# Minibinder variants against an AraC-type DNA-binding domain

The starting design was an 84-residue minibinder that rested its second and third helices against the target, an AraC-type DNA-binding domain and AraC-containing protein (the sequence may cover just one domain).

Target sequence: MLKQFEATLINALIYGQPNTLQNPLSAPEPARRISPYFVKRTEEFILAHAHEPLSIEQLAEHAGVSVRTLFSGFREFRNTSPMAFLRHVRMERVHLELRNPGTDSVTDIAMKWGFAHLGRFSQEYRKHYGELPSATLRFRR

Starting binder: MSKEDIERVKELLKGLLNAESDDQVGIRMYQIMRIVKKGNLEKRNQLKNIYLKLSDENISEERRKELFRQIKRIVEEFIEEEEQ

Modelled complex:
Amino acid sequence: MLKQFEATLINALIYGQPNTLQNPLSAPEPARRISPYFVKRTEEFILAHAHEPLSIEQLAEHAGVSVRTLFSGFREFRNTSPMAFLRHVRMERVHLELRNPGTDSVTDIAMKWGFAHLGRFSQEYRKHYGELPSATLRFRR
Amino acid sequence: MSKEDIERVKELLKGLLNAESDDQVGIRMYQIMRIVKKGNLEKRNQLKNIYLKLSDENISEERRKELFRQIKRIVEEFIEEEEQ
Repeated sequence: MLKQFEATLINALIYGQPNTLQNPLSAPEPARRISPYFVKRTEEFILAHAHEPLSIEQLAEHAGVSVRTLFSGFREFRNTSPMAFLRHVRMERVHLELRNPGTDSVTDIAMKWGFAHLGRFSQEYRKHYGELPSATLRFRR
Repeated sequence: MSKEDIERVKELLKGLLNAESDDQVGIRMYQIMRIVKKGNLEKRNQLKNIYLKLSDENISEERRKELFRQIKRIVEEFIEEEEQ
């Protein structure tokens, strides 16, 4: 069975699904329903540029806000940070590449997406996907 | 090797030496290695081995500086060879 994590992630970000985590018996927090334009703008930029060396300063500049405002917006409206979101996107890209690798090794793919500490990367990957990156590579299509 | 590739490697090296975080080091190293592979596979493999040493969480600052100097030397030698 193929998993298309990129499409799922893109759909969640594009539609801004404010009611995705909604409990019918509770009022949604305003932050989950409506997000500021700069938060959405940053998410779109991260999705398009995750393969590049990005800094928080570049993200804030692209969004047209201060670094502090960007962090506060992500915390309030996404319960995360911009750099944590970037890491999540990169982890999904690693997973997709491990399933459809060219000649790259696990190490090469981790480097490509900025995972500097291979042991830590492998454990985070296992938490996300239930198997080590080497297992995903071995059982690829 | 194209003139654009050589200029890209120069830019990537500058960014690597001034990188603010470990993820930026890894991405730039990968991009340098991809270009270097086109012209010199041995140097590409040397760079990968150095990066593996850099990825040690317990690396001393002194050792880290030495490894960056080695990267700089190898990449500059590659650039000089390709500009001939």

On binder helix 2, I27 lay against target E52, P53, W113 and G114, while Q24 and R28 also touched P53. Binder Y30, M33 and Y51 gathered around target M111. Salt bridges joined binder D23 to target R90, binder R44 and K48 to target D108, and binder E57 to target R120.

All structures and binding effects here were computed, and only experiments could confirm them. Each variant carried one replacement in the binder and was compared with its parent, the best design up to that point.

## 1. Q24->L

Q24->L was predicted to bind far worse, and Q24 stayed. On helix 2, glutamine had touched target P53 and hydrogen-bonded to the backbone of target L54. Leucine touched both residues but could not form the bond, suggesting that nonpolar contact alone was a poor substitute beside this backbone.

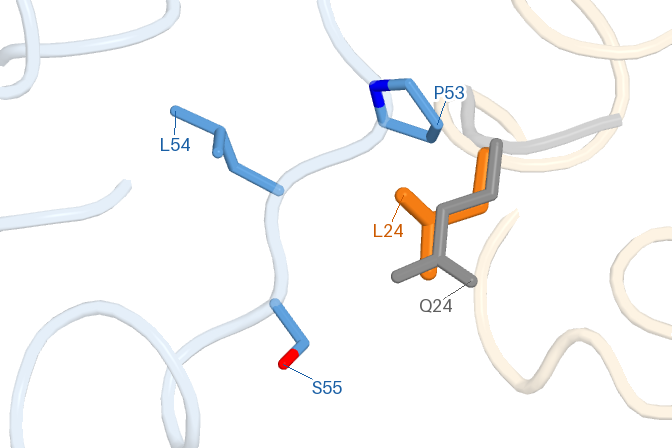
Q24->L beside target P53, L54 and S55, with the old side chain gray, the new one orange and target residues blue. Throughout, dashed lines are the polar contacts of just the one model drawn; the text follows the consensus of the predictions, so the two can differ.

## 2. R28->Y

R28->Y was predicted to strengthen binding, and this variant became the parent. Both side chains reached from helix 2 to target P53, so the contacts alone did not explain the gain. An uncharged side chain may have been a better neighbor for the nonpolar proline ring.

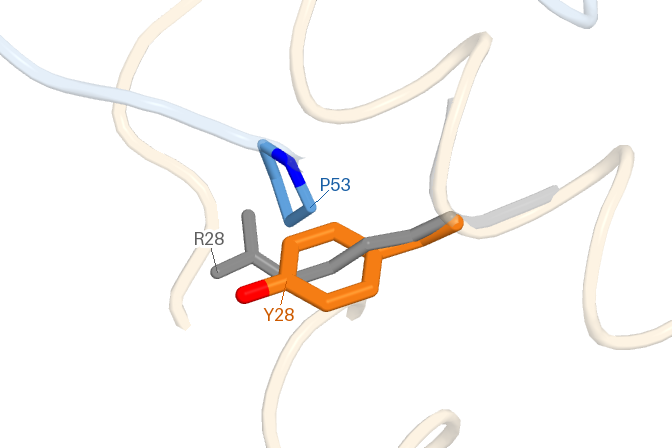
R28->Y next to target P53.

## 3. Y30->F

Y30->F was predicted to weaken binding and was not kept. Phenylalanine preserved this helix 2 position's contacts with target D108, M111 and K112, but lacked the hydroxyl that had hydrogen-bonded to target D104. That bond may have mattered in this particular parent.

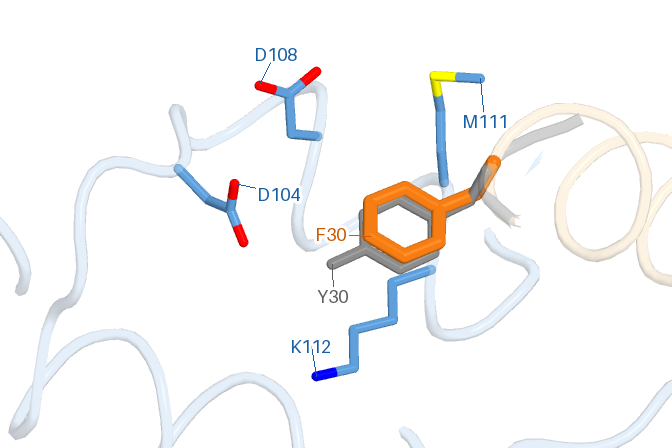
Y30->F among target D104, D108, M111 and K112.

## 4. Q24->V

With Q24->V, the design was predicted to bind worse, so the parent stood. Valine still touched target P53, but the hydrogen bond to the target L54 backbone disappeared, as did the salt bridge between binder D23 and target R90. A short, branched side chain apparently could not replace glutamine's reach and polar tip.

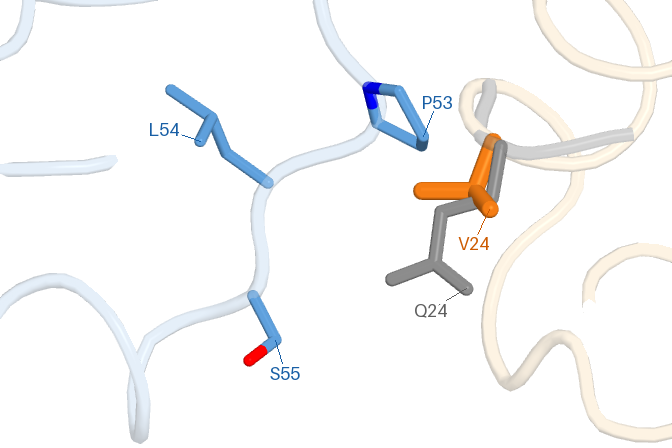
Q24->V near target P53, L54 and S55.

## 5. N18->K

N18->K left predicted binding about the same and was not carried forward. Neither residue at this helix 1 position made a lasting contact with the target, which probably explained why the added charge mattered little.

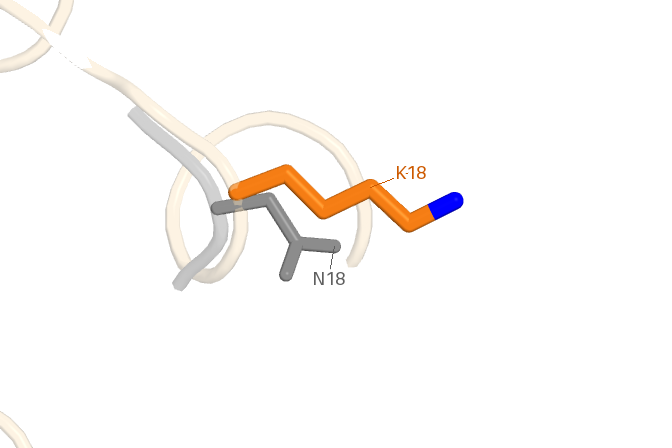
N18->K, with no target residue near enough to be drawn.

## 6. D22->Q

The D22->Q variant was predicted to bind about as well as the parent, which was retained. Glutamine, early in helix 2, stayed against target A116 but lost aspartate's hydrogen bond to target H117. Binder D23 also lost its salt bridge to target R90, and binder Q31 its bond to the target H51 backbone. These polar links seemed dispensable here.

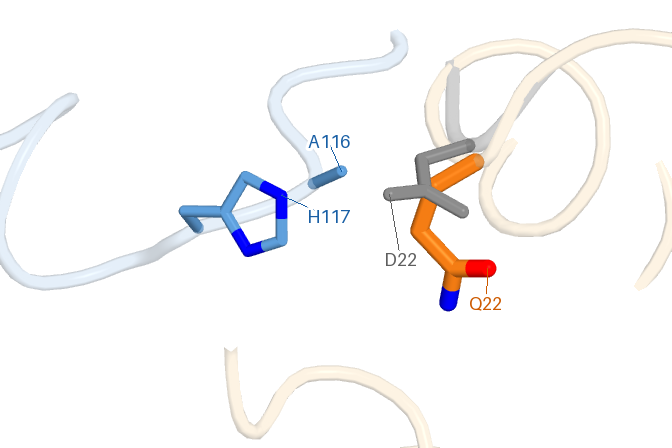
D22->Q alongside target A116 and H117.

## 7. I27->F

I27->F was predicted to weaken binding greatly and was dropped. Isoleucine on helix 2 had nestled among target E52, P53, W113 and G114. The variant could not be placed reliably on the target, so its contacts were unknown. The rigid ring may have been too large for the space.

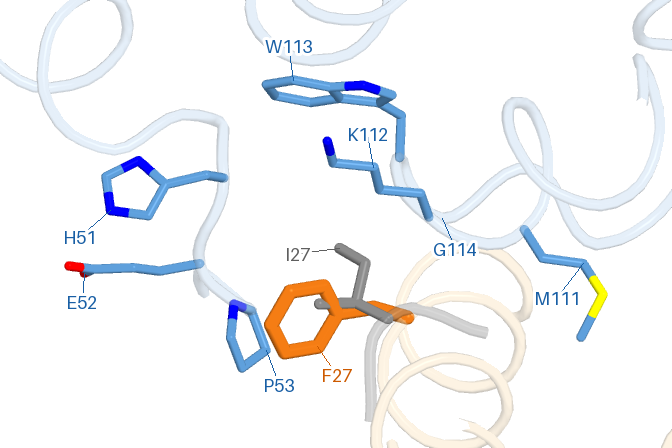
I27->F with target H51 to P53 and M111 to G114.

## 8. Q31->N

Predicted binding hardly changed with Q31->N, and Q31 remained. Glutamine had reached from helix 2 to hydrogen-bond with the target H51 backbone, whereas asparagine, one carbon shorter, made no persistent contact. The bond therefore appeared to contribute little.

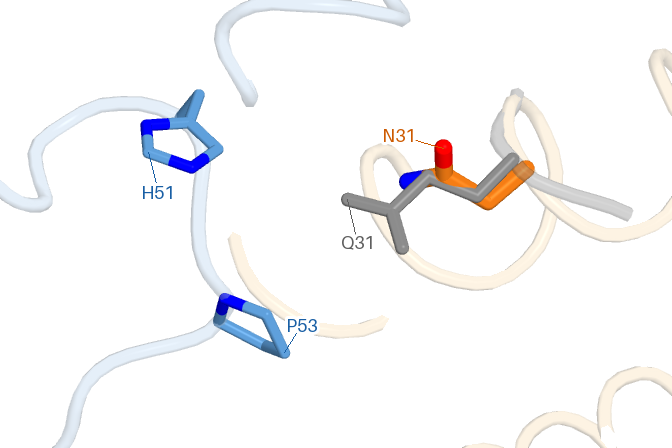
Q31->N near target H51 and P53.

## 9. S55->G

S55->G made no clear difference to predicted binding and was not adopted. This helix 3 position hydrogen-bonded to target H117 through its own backbone, which glycine also did, so the serine side chain seemed unnecessary. Elsewhere, binder I27 gained contact with target H51 and binder Y51 bonded to the target F115 backbone, while binder Q31 lost its bond to target H51.

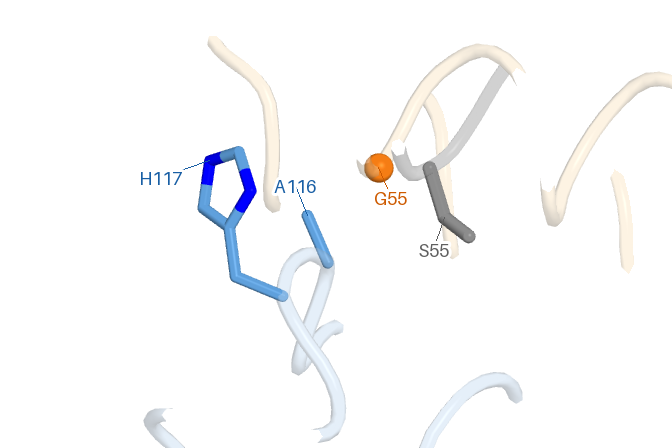
S55->G beside target A116 and H117.

## 10. I27->Y

The I27->Y variant was predicted to bind far worse, and isoleucine stayed. As with phenylalanine, no dependable bound arrangement emerged to compare with isoleucine's fit against target E52, P53, W113 and G114. The two results together suggested that this site had no room for an aromatic ring.

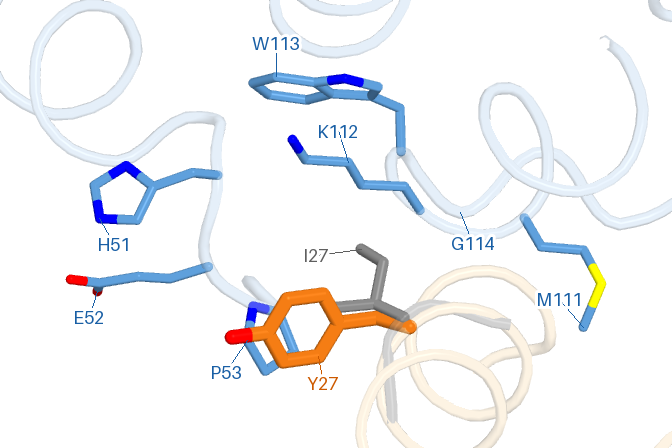
I27->Y with target H51 to P53 and M111 to G114.

## 11. E57->D

E57->D was predicted to leave binding essentially unchanged, so the parent was kept. In the binder loop after helix 3, aspartate maintained the salt bridge to target R120 and the contact with target H117. It added a hydrogen bond to that histidine but no longer packed against the arginine. The negative charge may have mattered more than side-chain length.

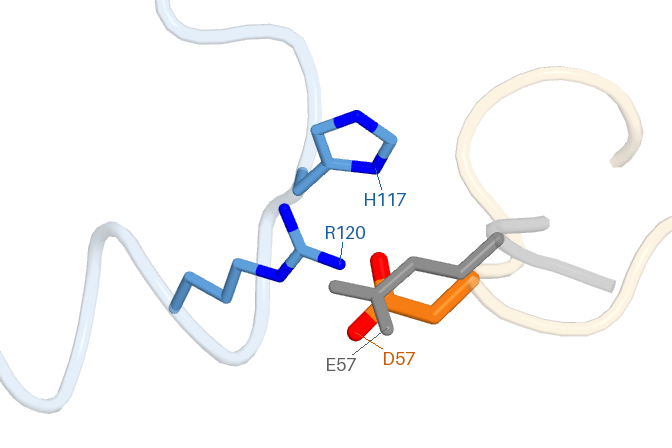
E57->D next to target H117 and R120.

## 12. Q24->Y

Q24->Y was predicted to weaken binding sharply and was set aside. Tyrosine touched target P53 and L54 and hydrogen-bonded to the backbones of target L54 and S55, so a missing bond there could not explain the loss.

Other contacts shifted, however. Binder D23 switched from target R90 to R87, binder I27 gained a backbone bond to target M111, and binder D22 and Q31 lost their links to target A116 and H51, respectively. The bulky ring may have pushed helix 2 into a less favorable position.

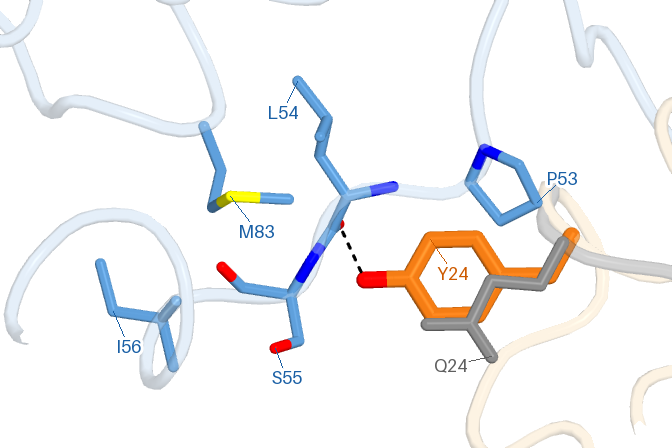
Q24->Y among target P53, L54, S55, I56 and M83.

## 13. Y51->F

The Y51->F variant was predicted to bind better and became the parent, with Y28 retained. On helix 3, tyrosine had touched target M111, while phenylalanine reached target A116 and L118 as well. Binder D22 also shifted its packing from target A116 to H117. Removing the hydroxyl probably let the ring settle into this nonpolar patch without burying a polar group.

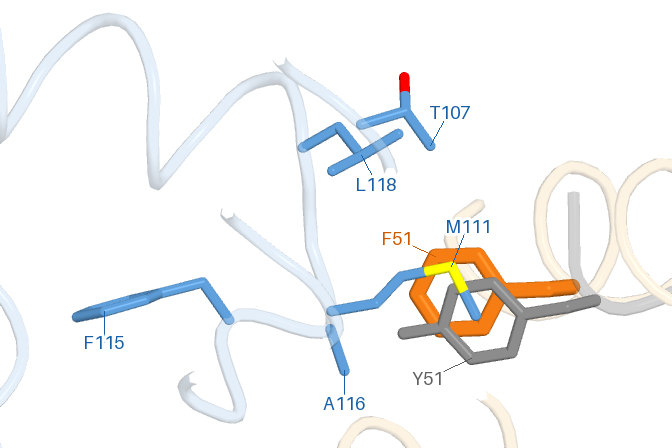
Y51->F with target T107, M111, F115, A116 and L118.

## 14. G26->A

G26->A was predicted to strengthen binding and joined Y28 and F51 in the parent. Glycine on helix 2 had only grazed target M111, whereas alanine rested against target M111, G114 and A116. The methyl group likely filled a small gap, and alanine's greater preference for helices may also have helped.

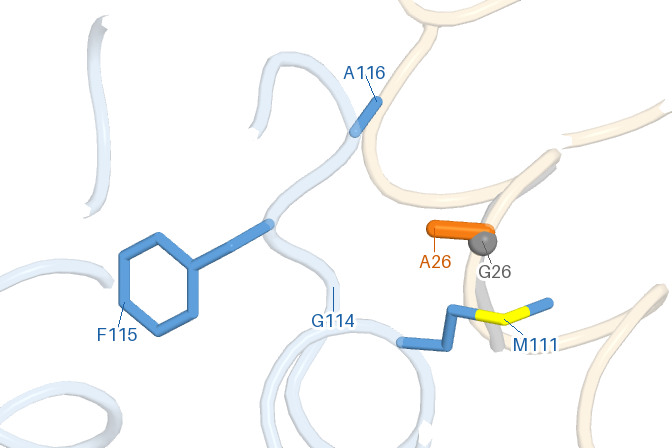
G26->A beside target M111, G114, F115 and A116.

## 15. Y28->L

With Y28->L, predicted binding stayed roughly level, and tyrosine was kept. Leucine lay against target P53 just as tyrosine had. The position seemed to suit an uncharged side chain with a nonpolar surface, whether aromatic or not.

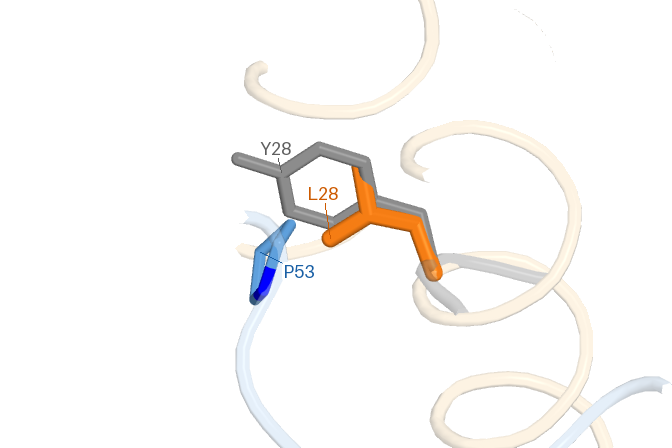
Y28->L next to target P53.

## 16. I27->S

I27->S was predicted to bind much worse and was discarded. Isoleucine had touched target H51, E52, P53, W113 and G114, but serine packed only against P53 and hydrogen-bonded to the H51 backbone. Binder D23 also lost its salt bridge to target R90, and binder A26 its contact with target M111. The new bond apparently could not make up for an underfilled site.

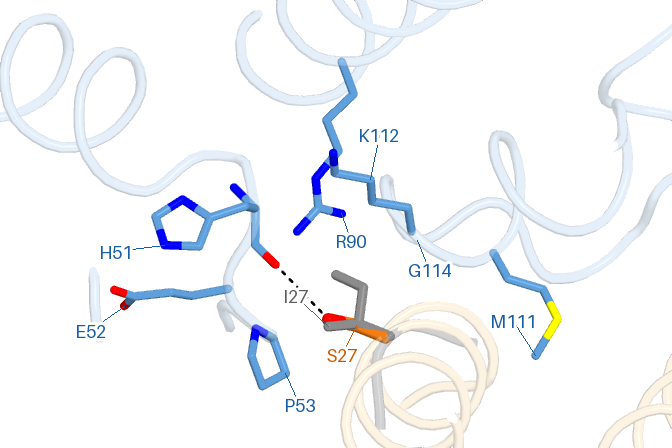
I27->S among target H51, E52, P53, R90, M111, K112 and G114.

## 17. Y30->F

In the parent that now carried A26 and F51, Y30->F was predicted to bind about equally well and was not adopted. As in variant 3, the ring stayed against target D108, M111 and K112 and the bond to target D104 vanished. These contacts did not explain the differing outcomes, although better packing nearby may have made the bond less important.

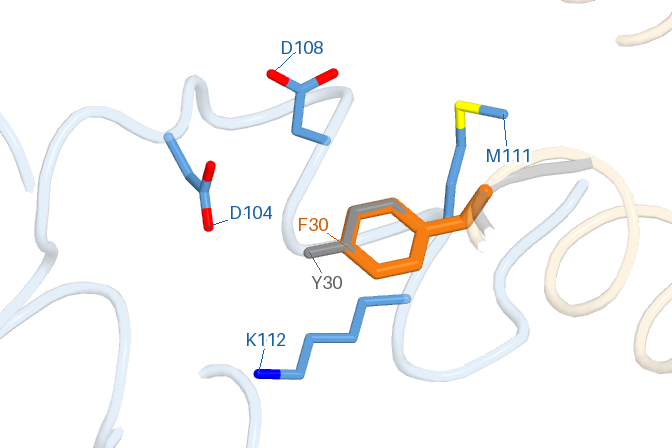
Y30->F with target D104, D108, M111 and K112.

## 18. F51->L

F51->L was predicted to weaken binding, so phenylalanine remained. Leucine kept the contact with target M111 but no longer reached target A116. Binder Y30 and M33 also came away from target M111, and Y30 lost its bond to target D104. The larger ring may have supported this whole cluster of side chains.

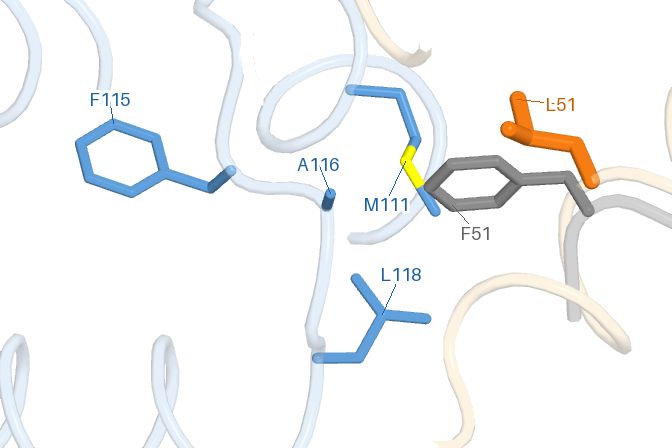
F51->L near target M111, F115, A116 and L118.

## The resulting design and the target's preferences

The best design was variant 14, which carried G26->A/R28->Y/Y51->F and was predicted to bind far better than the start, with a confidently modelled interface.

Final binder: MSKEDIERVKELLKGLLNAESDDQVAIYMYQIMRIVKKGNLEKRNQLKNIFLKLSDENISEERRKELFRQIKRIVEEFIEEEEQ

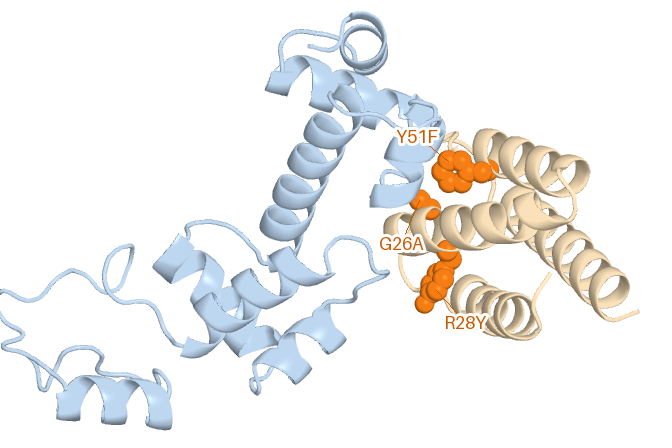
The final complex, with the target pale blue, the binder pale orange and the side chains of G26->A/R28->Y/Y51->F as orange spheres.

The predictions favored a closely fitted nonpolar center on binder helices 2 and 3. This meant isoleucine at 27 between target P53 and W113, alanine at 26 and phenylalanine at 51 against target M111 and A116, and tyrosine or leucine at 28 over target P53.

Around that center, they favored glutamine at binder position 24, bonded to the target L54 backbone. Tyrosine was the safer choice at 30, although its hydroxyl helped in only one of two parents, and either acidic residue served at binder position 57. Binder R44 and K48 paired with target D108 but were never varied, so their importance remained untested.

The replacements tried at binder positions 18, 22, 31 and 55 had little predicted effect. The predictions argued against aromatic rings or serine at 27, against leucine, valine or tyrosine at 24, and against shrinking the ring at 51 to leucine.